# Fitting a helical minibinder to a bacterial nucleotidyltransferase

How does a small protein grip a surface where oily and charged groups lie side by side? This site on a bacterial nucleotidyltransferase mixes leucine, valine and proline with arginine, glutamate and histidine. A binder has to shield the nonpolar parts from water without leaving buried polar groups short of partners.

The target sequence is: MIPEELSLVSDDLTRITARLAEVLVMEKSDVIRDSAVKRFELCFESAWKAIKVFARLQGKECYSPRECFRTAYQLGLVHYETDWLDMVKDRNEVTHLYKEDFANEVYGRLPRYLAHFQTLIEALKIRSKDFASPST

The starting binder, with 72 residues and two helices joined by a loop, is: NLSDEIDEAIDDEYERMIEALLARFQELQRQLRANPGSEELKAKIAATLQATTAVVRAQERHRRAWRERRAQ

Predicted starting complex, target first:
Amino acid sequence: MIPEELSLVSDDLTRITARLAEVLVMEKSDVIRDSAVKRFELCFESAWKAIKVFARLQGKECYSPRECFRTAYQLGLVHYETDWLDMVKDRNEVTHLYKEDFANEVYGRLPRYLAHFQTLIEALKIRSKDFASPST
Amino acid sequence: NLSDEIDEAIDDEYERMIEALLARFQELQRQLRANPGSEELKAKIAATLQATTAVVRAQERHRRAWRERRAQ
């Protein structure tokens, strides 16, 4: 049986990641770009929260996105530490000061970030079996 | 050592593939802006997104195996 909290956060990440994928096949416009960037922010938030839950089940605590992504790398949940840390930089920048030129740059990176969210979802599914209880 | 050089070269090839797919995404978006509503272009974009994920997954598998060899 997979722990309920891990299942809930993994489902959240799956749903918002699908929403990001949907918007990326739409014609780019200022509205679609801004929607895609917002969906990226939501994916980012869901991803580090899911990692936080996973890490806790492995006996590790992490308290920030950067720390959680580094912990995920240390636990072998992900193998792209630098790309996850690049997401932290982009997420912080779009939150602090939203500029159209920077939003366009982030938009161009979203297919790579989407690929990482989808890969993380698969890794969480595989690794969640580590916590499944055998029959009592 | 020679094994690390080979593994690094393989990883570099994955990075080049991903960069090419990102460039293809941007070009397809430019074409879609010139022909809005094209279902053919939207399908090509979806395929590019799927290909990008497939390459990232393959690179993750390579990096996992590389880490395991180095940990021995």

All structures and outcomes here are computed, not measured, so every judgment of binding is a prediction. Each trial mutates the best design so far and is compared with it.

## 1. Position 57

What happens with glycine in place of Arg57? This arginine, on the binder's second helix, lies against the target's Thr119 and forms a salt bridge with its Glu122.

The predicted effect is neutral, and the starting design stays. Gly57 only grazes Thr119 and the salt bridge is gone, which suggests that this charge pair contributes little.

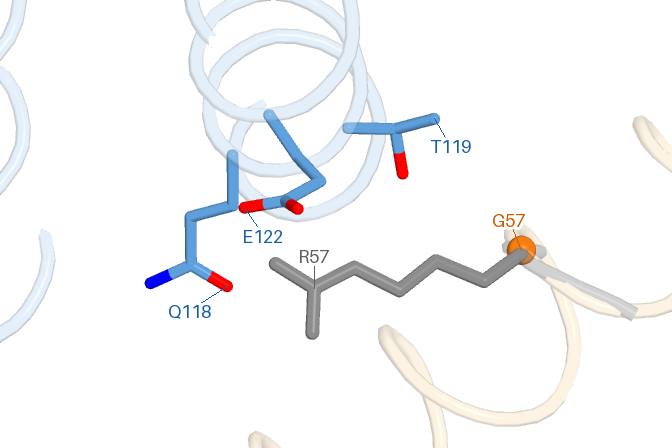
Glycine in place of Arg57 near the target's Gln118, Thr119 and Glu122, with the old side chain gray, the new one orange and target residues blue. In every panel, a dashed line is a polar contact in that particular model; the text counts only contacts that most of the models share.

## 2. Positions 2 and 64

How does the binder fare with proline in place of Leu2 and alanine in place of Arg64? Leu2, at the start of the first helix, has no lasting contact with the target. Arg64, on the second, rests on the target's His79.

The pair makes no appreciable predicted difference and is not kept. The variant's placement on the target is uncertain, so neither mutation can be read structurally.

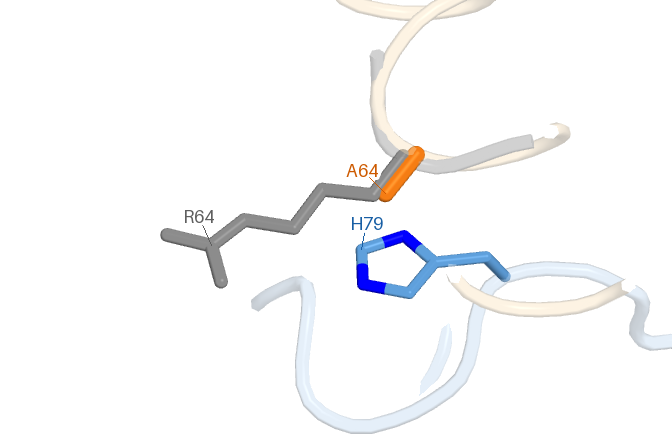
Alanine in place of Arg64, beside the target's His79.

## 3. Positions 32 and 63

What about asparagine in place of Leu32, together with aspartate in place of Arg63? Leu32, late in the first helix, touches the target's Glu27, while Arg63, on the second, leans on the target's His79 and Tyr80.

Predicted stability is about unchanged, and both mutations are set aside. No reliable binding arrangement emerges, so this apparent tolerance of a charge reversal deserves caution.

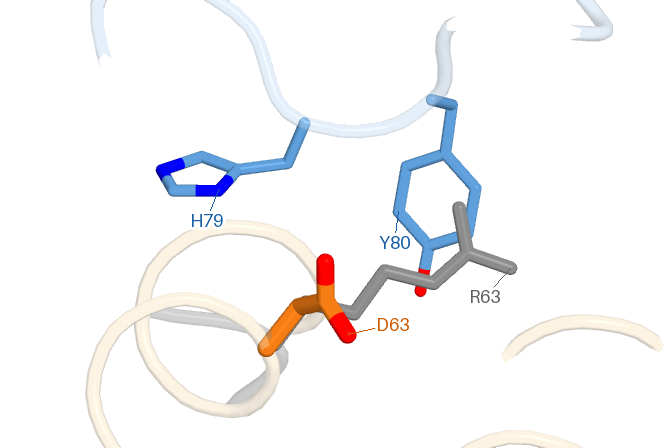
Aspartate in place of Arg63, with the target's His79 and Tyr80.

## 4. Position 59

Does alanine in place of Gln59 matter? This glutamine sits on the second helix and makes no consistent contact with the target.

The mutation is predicted to destabilize the complex and is dropped. The variant cannot be placed with confidence, and the contacts offer no explanation for the loss.

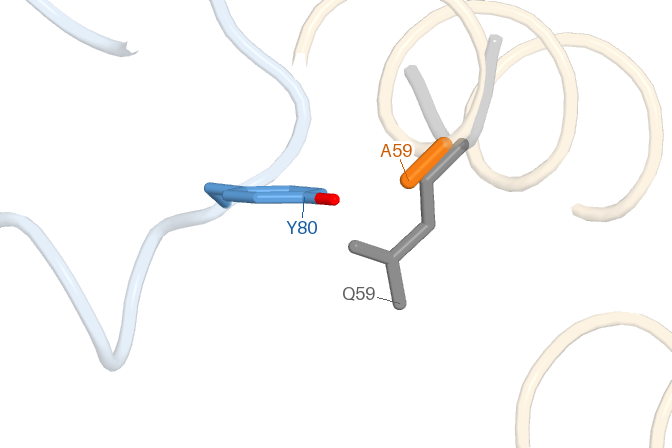
Alanine in place of Gln59 near the target's Tyr80, with the variant laid onto the earlier design's pose.

## 5. Position 63

What follows from isoleucine in place of Arg63, the binder residue that meets the target's His79 and Tyr80?

The prediction hardly moves, so arginine stays. Ile63 touches Tyr80 but not His79. Elsewhere, the binder's Glu15 gains a hydrogen bond to the target's Tyr80 and its Arg33 meets the target's Glu27, while its Thr53 stops packing against the target's Gln118. These shifts may cancel. Together with the aspartate trial, the result suggests that position 63 does not depend on a positive charge.

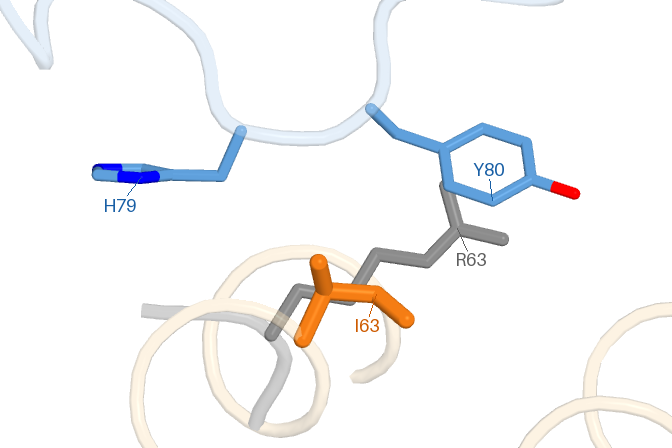
Isoleucine in place of Arg63, next to the target's His79 and Tyr80.

## 6. Position 45

What does phenylalanine in place of Ile45 do? The isoleucine, early in the second helix, makes a nonpolar contact with the target's Val25.

The predicted effect is negative, and the mutation is discarded. There is no dependable model of how this variant sits, but a rigid aromatic ring may fit poorly in the space that isoleucine fills.

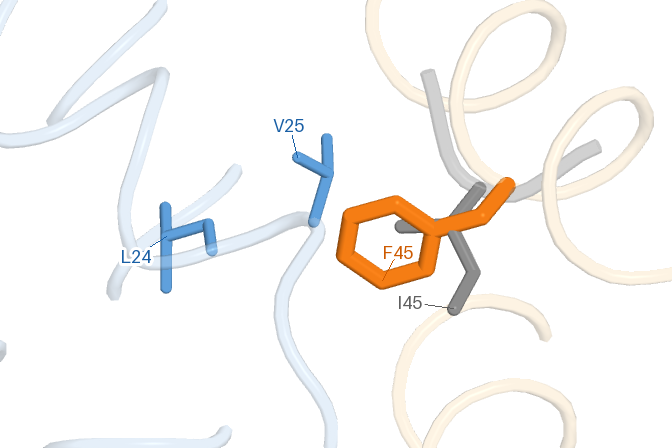
Phenylalanine in place of Ile45 near the target's Leu24 and Val25, with the variant laid onto the earlier design's pose.

## 7. Position 45

And alanine in place of Ile45, facing the same Val25 of the target?

This mutation is also predicted to destabilize the complex, so isoleucine remains. The placement is again uncertain. A lone methyl group probably covers too little of the valine, and with both a larger and a smaller residue losing ground, the position appears to need a particular fit.

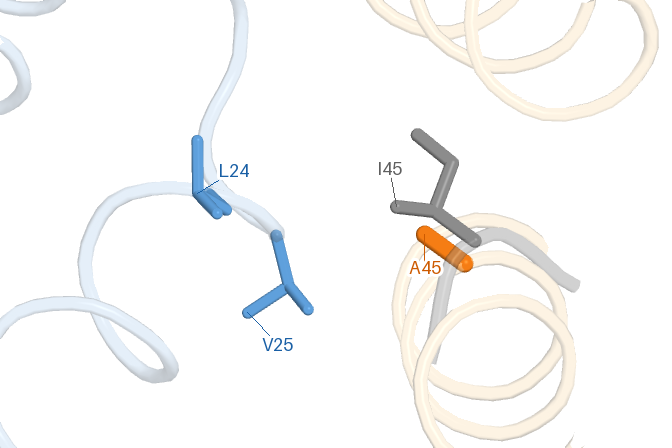
Alanine in place of Ile45, with the target's Leu24 and Val25.

## 8. Position 64

How does glutamine in place of Arg64 play out, where the binder's arginine lies against the target's His79?

The complex is predicted to be less stable, and the mutation is not adopted. The variant has no trustworthy pose. Losing arginine is not an obvious explanation, since alanine here was neutral when paired with proline at position 2. The cause remains open.

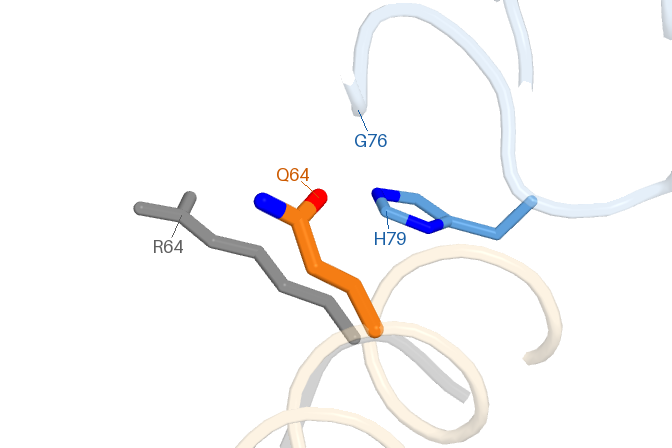
Glutamine in place of Arg64 near the target's Gly76 and His79, with the variant laid onto the earlier design's pose.

## 9. Positions 25 and 46

What comes of tyrosine in place of Phe25 along with isoleucine in place of Ala46? Phe25, on the first helix, rests against the target's Tyr107 and Pro111. Ala46, on the second, just brushes the target's Val25.

Together they are predicted to stabilize the complex, and both enter the best design so far. The binder's Tyr25 keeps the ring contacts, adds one with the target's Leu24, and hydrogen-bonds to the Leu24 backbone and to Tyr107. Ile46 sits against the target's Val25, as does the binder's Lys42. A well-partnered hydroxyl and fuller nonpolar cover could each help, but this trial cannot divide the credit.

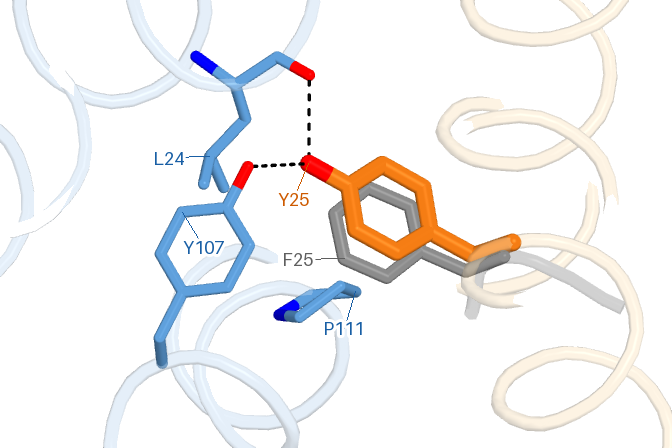
Tyrosine in place of Phe25, among the target's Leu24, Tyr107 and Pro111.

## 10. Position 47

Does leucine in place of Ala47 make a difference? This alanine, on the second helix, has no regular contact with the target.

The predicted effect is positive, and Leu47 is carried forward. It makes no steady contact either, so the interface does not explain the gain. An effect on the binder's own fold is one possibility.

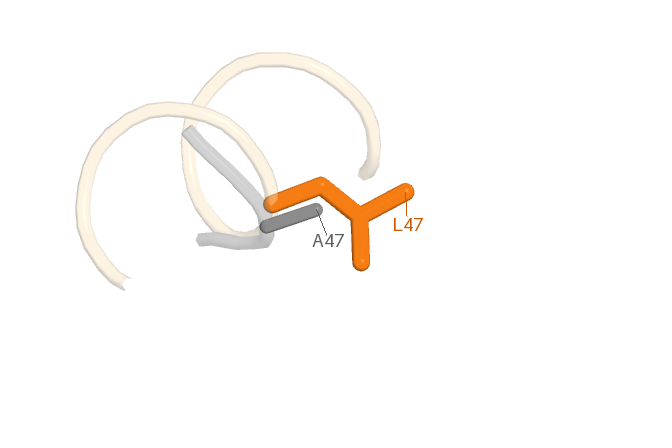
Leucine in place of Ala47, with no target residue close enough to be drawn.

## 11. Position 60

What happens with histidine in place of Glu60? From the second helix, this glutamate hydrogen-bonds to the backbone of the target's His79 and touches both that residue and Thr119.

A large destabilization is predicted, and glutamate stays. His60 contacts the target's Val78, His79 and Thr119 and hydrogen-bonds to His79, but the backbone bond is lost. The binder's Arg57 gains a salt bridge with the target's Glu122, its Arg63 is no longer close to the like-charged Arg112, and its Val56 loses touch with the target's His116. The lost backbone bond and packing may outweigh the improved charge pairing.

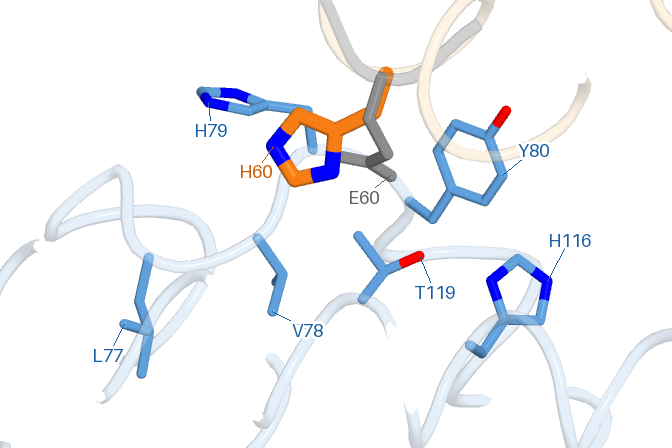
Histidine in place of Glu60, with target residues including Val78, His79, Tyr80, His116 and Thr119.

## 12. Position 45

How does leucine in place of Ile45 compare? The two are isomers, and the binder's isoleucine packs against the target's Val25.

The prediction turns negative, and the mutation is left behind. Leu45 still touches Val25, so the contacts alone do not account for the drop. Since phenylalanine, alanine and leucine all fall short, isoleucine's exact shape, branched close to the backbone, seems to matter.

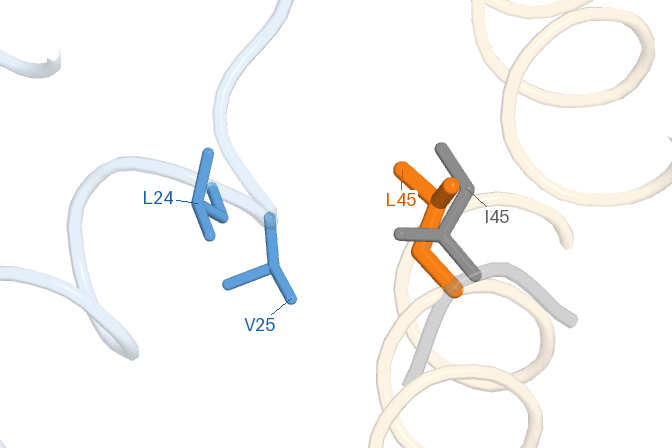
Leucine in place of Ile45, beside the target's Leu24 and Val25.

## 13. Position 49

What is the effect of lysine in place of Leu49? This second-helix leucine sits against the target's Leu24 and Pro111.

The mutation is predicted to destabilize the complex severely and is rejected. No convincing pose is found. A likely reason is that a charged amine must give up water to enter this nonpolar patch and gets little in return.

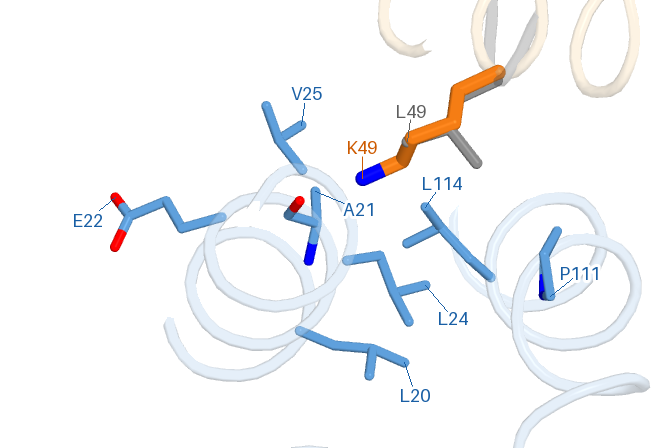
Lysine in place of Leu49 near target residues including Leu24, Val25, Pro111 and Leu114, with the variant laid onto the earlier design's pose.

## 14. Position 25

What about valine in place of Tyr25? The binder's tyrosine hydrogen-bonds to the target's Leu24 backbone and Tyr107, and lies against Tyr107 and Pro111.

The predicted effect is strongly negative, so tyrosine is retained. The variant's position on the target is unresolved, but valine has neither the ring's reach nor its hydroxyl, and probably cannot maintain these interactions.

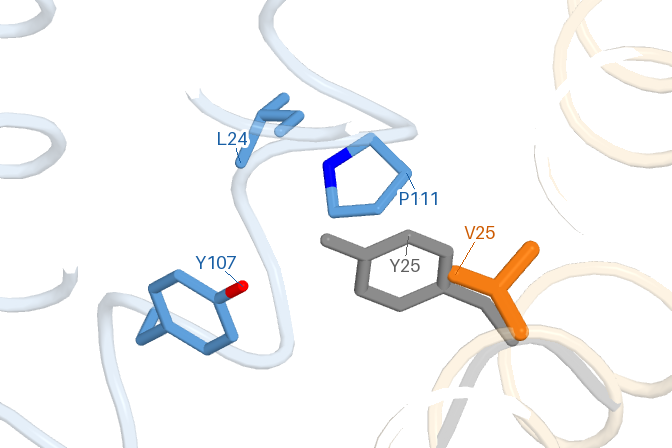
Valine in place of Tyr25 near the target's Leu24, Tyr107 and Pro111, with the variant laid onto the earlier design's pose.

## 15. Position 25

And leucine in place of Tyr25, a side chain longer than valine, opposite the same Leu24, Tyr107 and Pro111 of the target?

Predicted stability again falls steeply, and Tyr25 stays. This variant also lacks a reliable pose. The two results suggest that nonpolar bulk is not enough, though they do not separate the value of the flat ring from that of the hydroxyl.

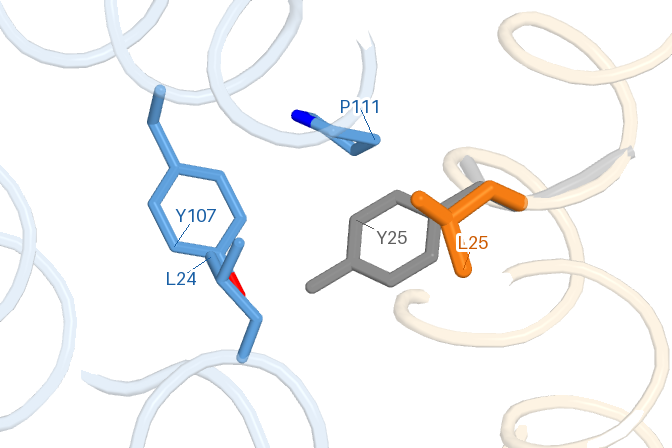
Leucine in place of Tyr25 near the target's Leu24, Tyr107 and Pro111, with the variant laid onto the earlier design's pose.

## 16. Positions 18 and 49

How does the binder respond to methionine in place of Ile18 and glutamine in place of Leu49? Ile18, on the first helix, touches the target's Arg112, and Leu49 covers the target's Leu24 and Pro111.

The pair is predicted to destabilize the complex greatly, and neither is kept. The binding arrangement is uncertain. A polar group at position 49 is a plausible cause, given the lysine result, but Met18 may share the blame.

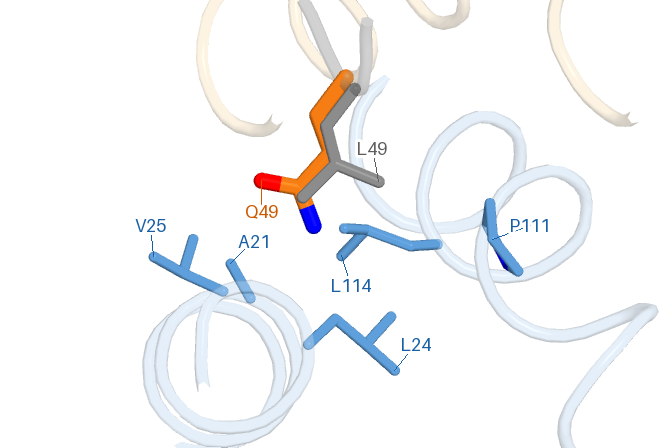
Glutamine in place of Leu49, with the target's Ala21, Leu24, Val25, Pro111 and Leu114.

## 17. Position 22

What does glutamine in place of Leu22 bring? This first-helix leucine contacts the target's Pro111 and Arg112.

The predicted effect is strongly positive, and Gln22 joins the best design so far. It still lies against Arg112 but no longer against Pro111, and the binder's Glu19 loses a salt bridge with Arg112. These losses do not explain the gain. Perhaps a polar amide is more at home than leucine beside a charged arginine.

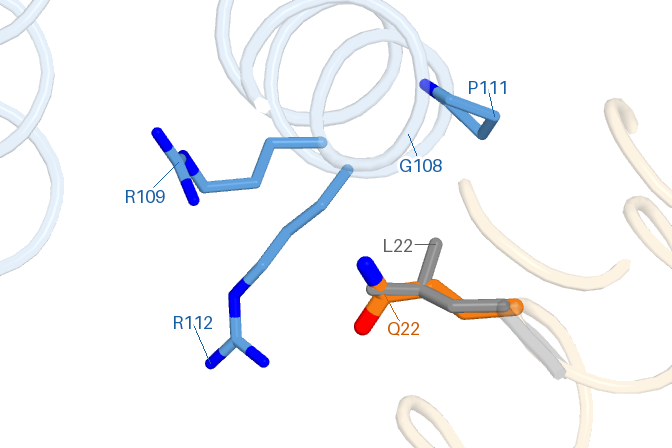
Glutamine in place of Leu22, near the target's Gly108, Arg109, Pro111 and Arg112.

## 18. Position 56

What happens with leucine in place of Val56? The valine, midway along the second helix, rests on the target's Ala115 and His116.

The mutation is predicted to destabilize the complex sharply, so valine stays. The variant cannot be positioned reliably. The helices may approach too closely here to accommodate a longer side chain.

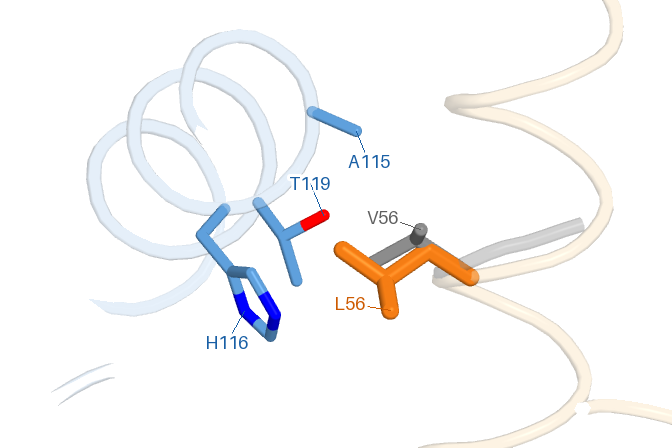
Leucine in place of Val56, facing the target's Ala115, His116 and Thr119.

## The resulting design

The best design overall comes from trial 17 and differs from the start by Gln22, Tyr25, Ile46 and Leu47. It is predicted to form a far more stable complex, with a confidently modelled interface.

Its sequence is: NLSDEIDEAIDDEYERMIEALQARYQELQRQLRANPGSEELKAKIILTLQATTAVVRAQERHRRAWRERRAQ

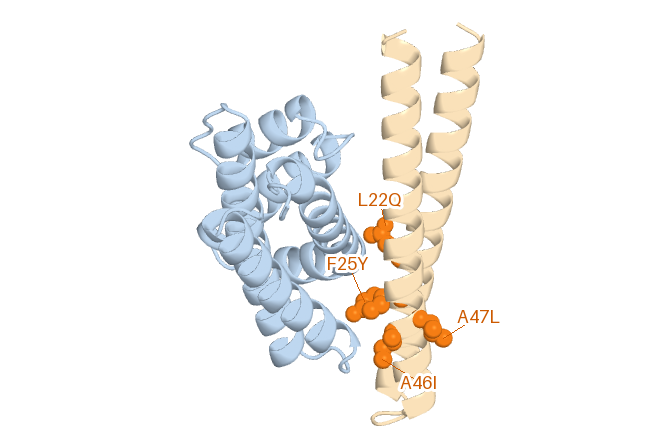
The whole final complex, with the target pale blue, the binder pale orange and side chains that differ from the start shown as orange spheres.

## What this target wants

The predictions favor close-fitting nonpolar side chains over the target's Leu24, Val25 and Pro111: isoleucine at binder position 45 and leucine at 49. Beside them, they favor tyrosine at 25, which both packs and hydrogen-bonds, introduced together with isoleucine at 46. The binder's Gln29, never varied, adds bonds to the target's backbone at Leu24, Met26 and Lys28.

Farther along, they favor a compact valine at 56 against the target's Ala115 and His116, and glutamate at 60 to bond with the backbone of its His79. Glutamine at 22, next to the target's Arg112, and leucine at 47 are favored for reasons the contacts leave unclear. Positions 57 and 63 appear more forgiving.

The changes to avoid, by these predictions, are reshaping position 45, putting charged or probably any polar groups at 49, using aliphatic residues at 25, lengthening 56 and placing histidine at 60. Alanine at 59 and glutamine at 64 are also disfavored, without a clear structural cause.